# Side-chain replacements in a nanobody against a bacterial DUF3791 protein

The target is a bacterial DUF3791 domain-containing protein.

Target sequence: MKAHPVLLQRKYTRIISLFAQEKNISLGEALDKFMYSNTYLLMRKGIGDFHCLSDGYLVDELLIEYEQDKIISSHQ

Starting nanobody, numbered sequentially along the chain: QLQLVESGGGLVQAGGSMRLSCAASGSVTDYDDGWHRQAPGKQRELVAAIFIGSPFYDDSVKGRFTISRDNTKNTVYLQMNSLKVEDTAVYYCARRVYGYYKEVYWGQGTQVTVSS

Modelled complex:
């Protein structure tokens, strides 16, 4: 099922804003991290209907994806 | 392969305007574009992007900067208005290509200097 472009744009906006809030980072940094994420790649490619998952689930996936950067940095 | 060349930078007084251009010399089908900047001693930061056909901005430039694309010229623009001294940086365009791997292509950068 293809997502409606306006609904998908609104969904991305919500996800980026929530991710920025949860990480306490700027919108630009959140956007940059989102655009490089595997989560966005799967949503962009339509793999596994990832674009149909809830905003909260997708934000949690982003938080998990970037938790590794903090863990690696603190243990190095 | 894909090359990006920025132009349009230079010296401008605070409150002024400047338009940056990023000409792409290659063809890819699945990509997003963005403008980043890096001030001396600071990390490179994304300030504007076009993805899924829509513009997105960091709060520091929202309402002052406008990103746009001319597909007939394969060129991405950054219109910068109400420039501030803190906007002084090397500005880079980037194209994120979504193939089998995540790839990012960067231009060489163009200096923008805002004097008070």

Every structure here is predicted, and every outcome comes from comparing modelled interfaces rather than from measurement.

## 1. D32W/D58L

The binder's Asp32, in CDR1, forms a salt bridge with target Arg44, hydrogen-bonds to Tyr40 and touches Met35. Its Asp58, in CDR2, hydrogen-bonds to the backbone of target Gly28.

With both replaced, the design is far less likely to bind, by the model. No reliable pose emerges. Large nonpolar side chains probably cannot do the polar work of these carboxylates, though the two effects cannot be separated.

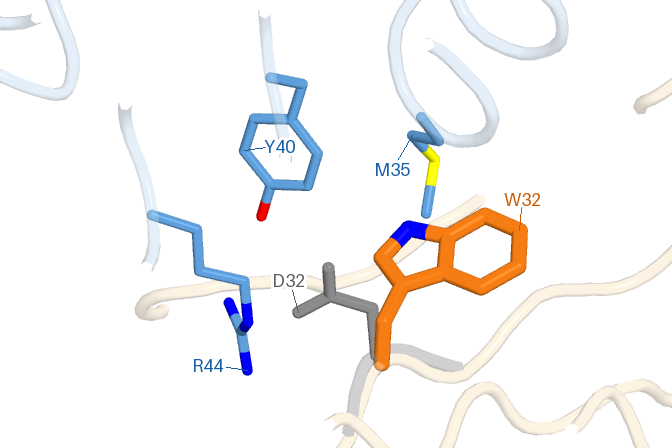
D32W laid onto the parent's pose, with the old side chain gray, the new one orange, and target Met35, Tyr40 and Arg44 blue. Throughout, dashed lines are the polar contacts of just the one model drawn; a bond that most other predictions lack is treated as absent in the text.

## 2. D30I

Asp30, in the binder's CDR1, pairs with the positive charges of target Arg44 and Lys45.

The model rates the isoleucine design less likely to bind than the parent sequence. Ile30 rests against Arg44, but the salt bridges are gone, suggesting that nonpolar contact is a poor substitute for charge pairing here.

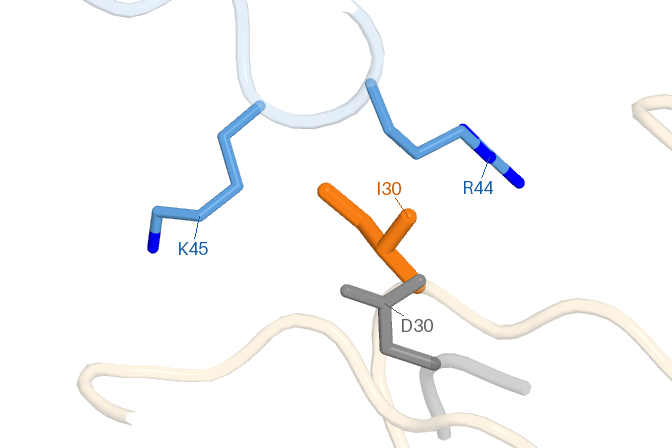
D30I beside target Arg44 and Lys45.

## 3. D58M/K102M

Binder Asp58 hydrogen-bonds to the backbone of target Gly28, while Lys102 in CDR3 does so to target Asn38 and the backbone of Tyr36.

Methionine at both sites makes predicted binding less likely, and the model cannot place the binder with confidence. Methionine's poor hydrogen bonding could matter at either position.

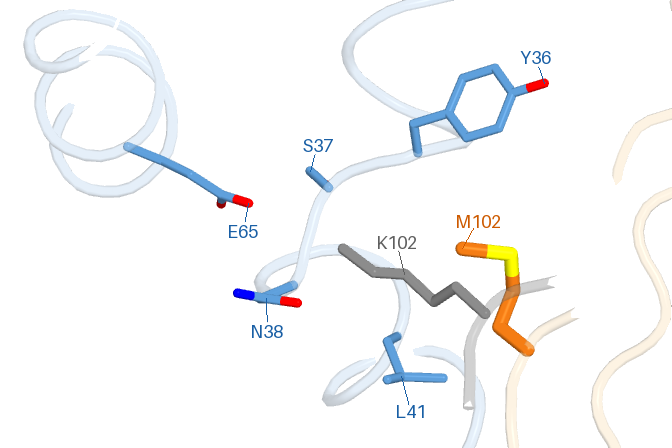
K102M laid onto the parent's pose, near target Tyr36, Asn38 and Leu41.

## 4. F51Y/Y98N

Phe51 in CDR2 sits in a hydrophobic patch made of target Tyr12, Ile16, Leu31, Phe34, Met35 and Tyr40. Tyr98 in CDR3 lies against target Tyr40, Leu41 and Arg44 and hydrogen-bonds to the Met35 backbone.

This design is less likely to bind, by the model, and its pose is uncertain. Burying a hydroxyl at 51, losing the ring at 98, or both may be responsible.

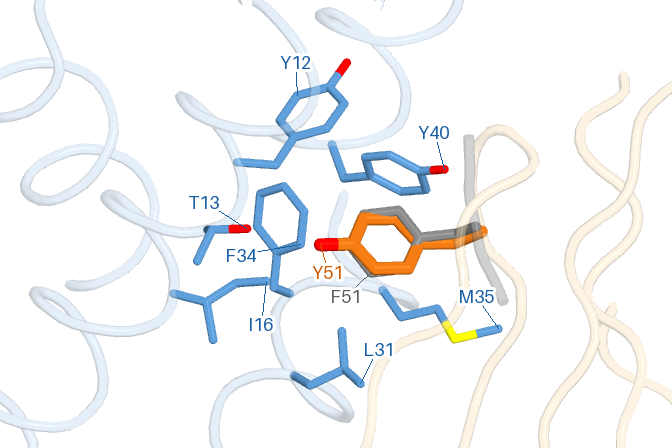
F51Y among target Tyr12, Ile16, Leu31, Phe34, Met35 and Tyr40.

## 5. S54T

Ser54 in the binder's CDR2 touches target Gln9, and threonine adds a methyl group to it.

The predicted likelihood of binding is about unchanged, so the parent sequence stays. Thr54 touches the same glutamine, and the methyl apparently adds little.

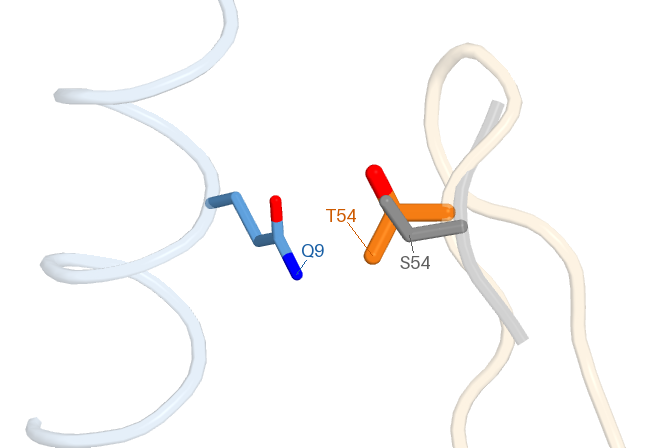
S54T next to target Gln9.

## 6. F51L

Leucine replaces the binder's Phe51, whose ring spans the target's hydrophobic patch from Tyr12 and Ile16 to Met35 and Tyr40.

By the model, this design is more likely to bind, and it becomes the parent sequence. Leu51 contacts a smaller part of the patch: Phe34, Met35 and Tyr40. The contacts alone do not explain the gain, but a smaller, more flexible hydrophobic group may fit more easily.

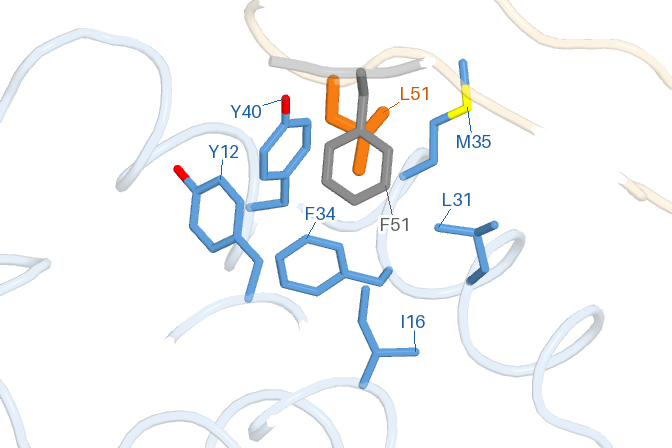
F51L with target Tyr12, Ile16, Leu31, Phe34, Met35 and Tyr40.

## 7. L51R

Arginine takes the place of binder Leu51, which nestles against target Phe34, Met35 and Tyr40.

Binding becomes far less likely in the prediction, which offers no dependable pose. A long, charged side chain would presumably have to shed water here without gaining a compensating partner.

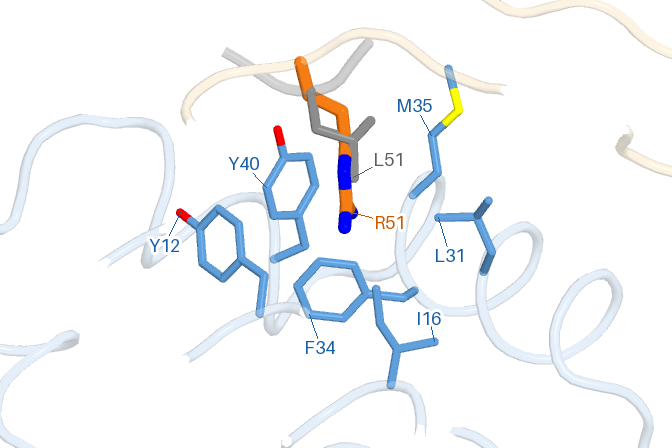
L51R laid onto the parent's pose, near target Phe34, Met35 and Tyr40.

## 8. D32S

The binder's Asp32 engages target Tyr40 through a hydrogen bond and Arg44 through a salt bridge. Serine is shorter and uncharged.

The model finds this design far less likely to bind. Ser32 only touches target Met35. Because this replacement stands alone, it points to the carboxylate's interactions as a major support of the interface.

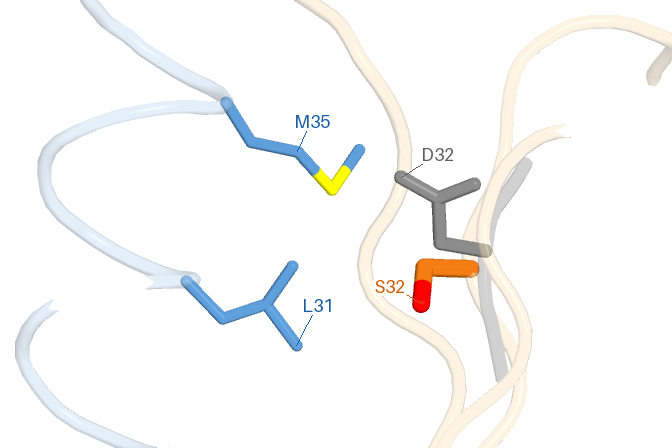
D32S near target Leu31 and Met35, with the parent laid onto the new pose.

## 9. D33M/Y98Q

Asp33 in CDR1 only grazes target Met35, whereas binder Tyr98 now lies against target Leu41 and Arg44.

Together, the replacements leave the nanobody less likely to bind, by the model. Met33 remains marginal, Gln98 finds no lasting contact, and binder Asp30 trades its Arg44 salt bridge for a backbone hydrogen bond. Losing the aromatic ring is a plausible cause, though it is not isolated.

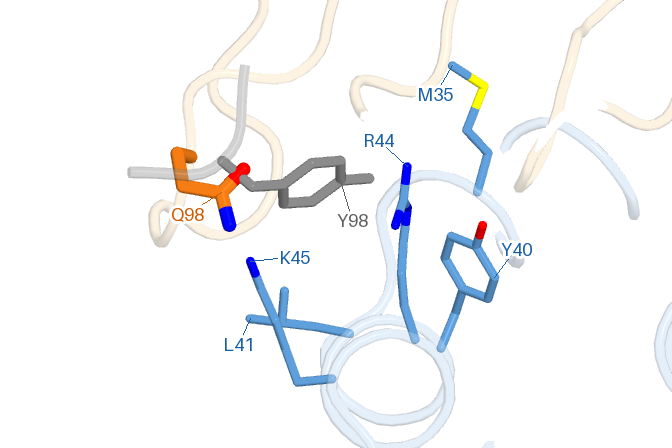
Y98Q with target Met35, Tyr40, Leu41, Arg44 and Lys45.

## 10. S54T

Threonine again replaces binder Ser54, which touches target Gln9, this time with Leu51 present.

The design is predicted to be about as likely to bind as the parent sequence and is not kept. Thr54 retains the Gln9 contact, although binder Phe56 loses its own. Either small hydroxyl side chain seems to serve.

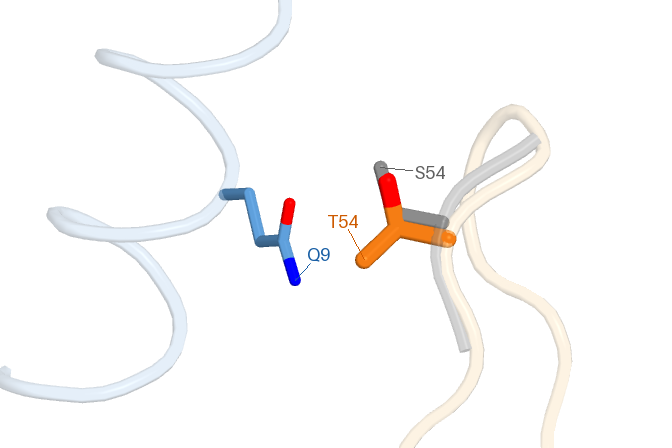
S54T and target Gln9.

## 11. G34Y

Gly34 in the binder's CDR1 has no side chain and scarcely reaches target Met35.

Tyrosine here makes the design far less likely to bind, by the model. Yet both Tyr34 and the binder's framework Leu46 now press against Met35, so the contacts do not explain the loss. The ring may crowd the interface, or the backbone may need glycine's flexibility.

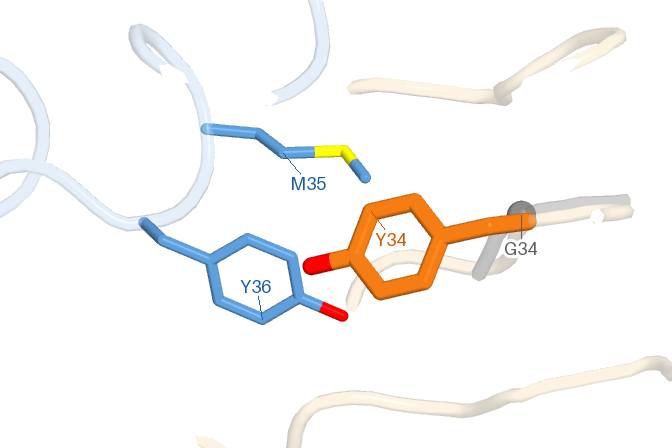
G34Y beside target Met35 and Tyr36.

## 12. Y31F

Tyr31 in CDR1 uses its backbone to hydrogen-bond to target Arg44. Phenylalanine removes its side-chain hydroxyl.

The model sees little difference in the likelihood of binding, and the parent sequence stands. Phe31 makes the same bond, as expected when the interacting atoms belong to the main chain.

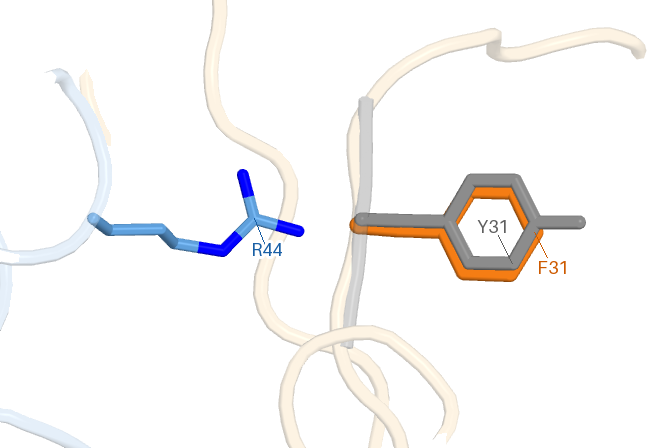
Y31F near target Arg44.

## 13. D32M

Flexible, nonpolar methionine replaces binder Asp32, the partner of target Tyr40 and Arg44.

Predicted binding is far less likely. The binder shifts, Met32 settles against target Leu31 and Met35, and binder Leu46 moves over to target Leu27 and Gly28. The carboxylate seems to help fix the binder's position in a way that hydrophobic contact does not.

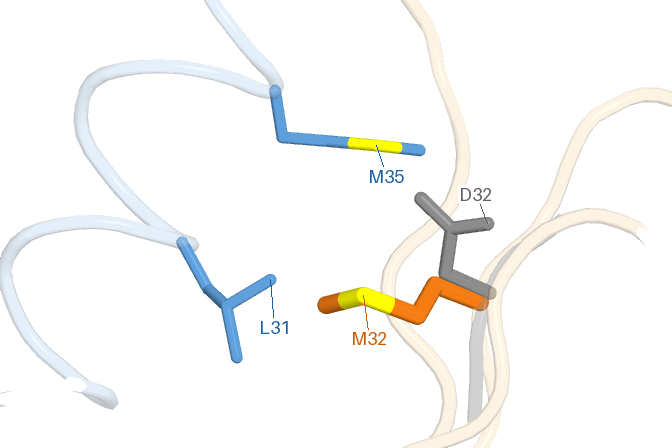
D32M near target Leu31 and Met35, with the parent laid onto the new pose.

## 14. L51Y/R96F

Binder Leu51 contacts target Phe34, Met35 and Tyr40. Arg96 in CDR3 hydrogen-bonds to the backbone of target Met35 and Tyr36 and leans on the latter.

The pair yields a design less likely to bind, by the model. Tyr51 instead meets target Tyr12, Ile16 and Leu31 and hydrogen-bonds to Thr13, while binder Phe56 loses contact with target Gln9, Tyr12 and Ile16. Phe96 touches Met35 and Tyr36 without hydrogen bonds. Displacement of Phe56 and loss of the arginine could each contribute.

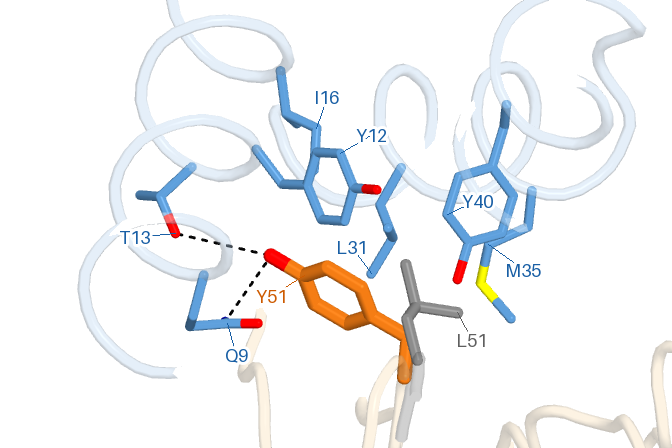
L51Y among target Tyr12, Thr13, Ile16, Leu31, Met35 and Tyr40.

## 15. D30E

Binder Asp30 forms a salt bridge with target Arg44. Glutamate carries the same charge one carbon farther out.

The modelled chance of binding hardly moves, and Asp30 is retained. Glu30 preserves the salt bridge. Taken with D30I, this suggests that charge matters more than length here.

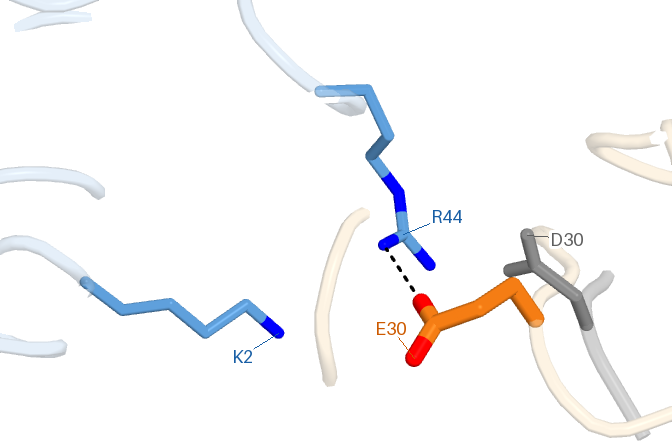
D30E with target Lys2 and Arg44.

## 16. D32W/Y98Q

Both binder residues meet target Arg44: Asp32 also hydrogen-bonds to Tyr40, and Tyr98 also touches Leu41.

By the model, the result is far less likely to bind, with no trustworthy pose. Losing the acid at 32 could be enough, judging from D32S and D32M, so the share due to Y98Q is unknown.

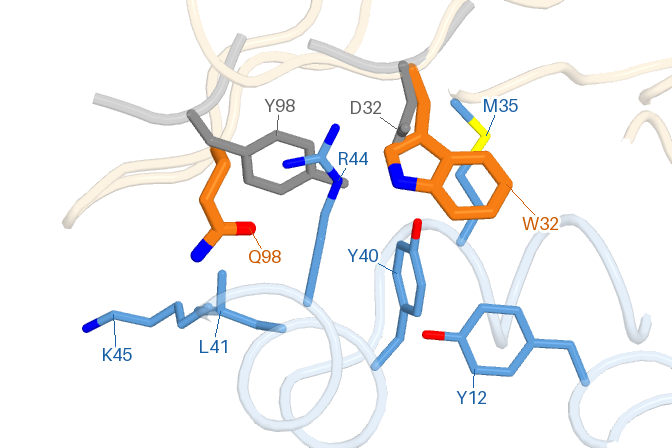
D32W/Y98Q laid onto the parent's pose, near target Met35, Tyr40, Leu41 and Arg44.

## 17. D32E/K102V

Glutamate lengthens binder Asp32, which holds target Tyr40 and Arg44. Valine replaces binder Lys102, which has no consistent target contact in the parent sequence.

The model judges this design more likely to bind, and both replacements are kept. Glu32 preserves the hydrogen bond and salt bridge while also packing against target Met35, Tyr40 and Arg44. Val102 meets target Tyr36 and Leu41, and binder Arg96 gains a salt bridge with the target's own Asp32, although some contacts elsewhere with Arg44 and Met35 lapse. The longer acid, the new hydrophobic contact, or both may account for the gain.

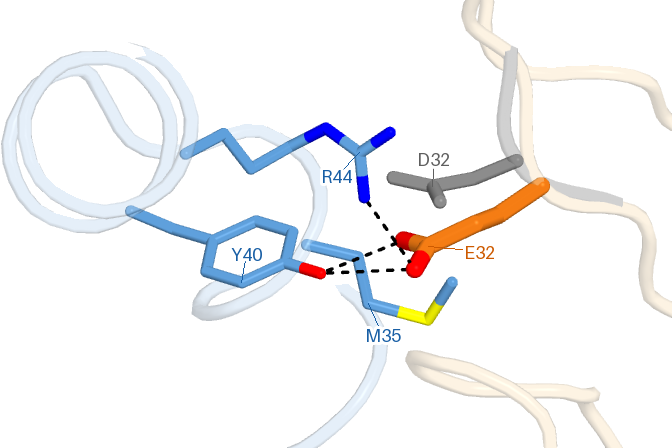
D32E with target Met35, Tyr40 and Arg44.

## What the target wants from a binder

The best design carries D32E/F51L/K102V. By the model, it is far more likely to bind than the starting nanobody, and its interface is predicted with moderate confidence.

Final sequence: QLQLVESGGGLVQAGGSMRLSCAASGSVTDYEDGWHRQAPGKQRELVAAILIGSPFYDDSVKGRFTISRDNTKNTVYLQMNSLKVEDTAVYYCARRVYGYYVEVYWGQGTQVTVSS

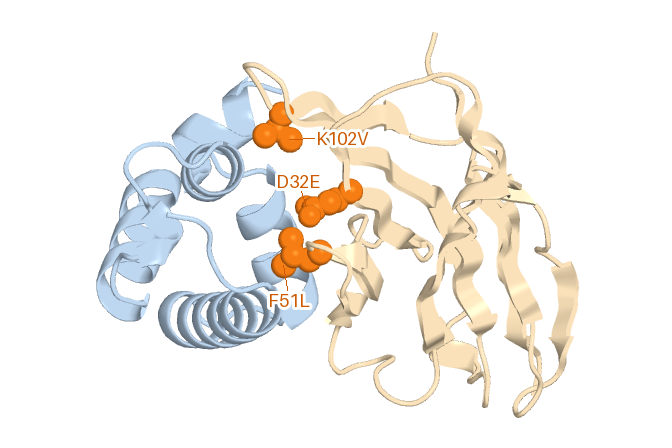
The final complex, with the target pale blue, the binder pale orange, and side chains that differ from the start as orange spheres.

The predictions favor acidic binder residues at 30 and 32, facing target Arg44. Position 32, which also hydrogen-bonds to target Tyr40, is the more sensitive: every design without an acid there fares far worse. At 51 they favor a medium-sized hydrophobic residue, leucine, against target Tyr12, Phe34, Met35 and Tyr40, with binder Ile52 and Phe56 covering neighboring surface.

The favored CDR3 sets Tyr98 and Val102 against the target surface around Tyr36 and Leu41 and pairs Arg96 with target Asp32. In CDR2, Asp58 holds the backbone of target Gly28. These positions change only in paired replacements, so their individual importance is less certain.

Conservative replacements at binder positions 31 and 54 make little predicted difference. The predictions argue against removing the acid at 30 or 32, putting arginine into the hydrophobic patch at 51, or replacing Gly34 with a bulky ring.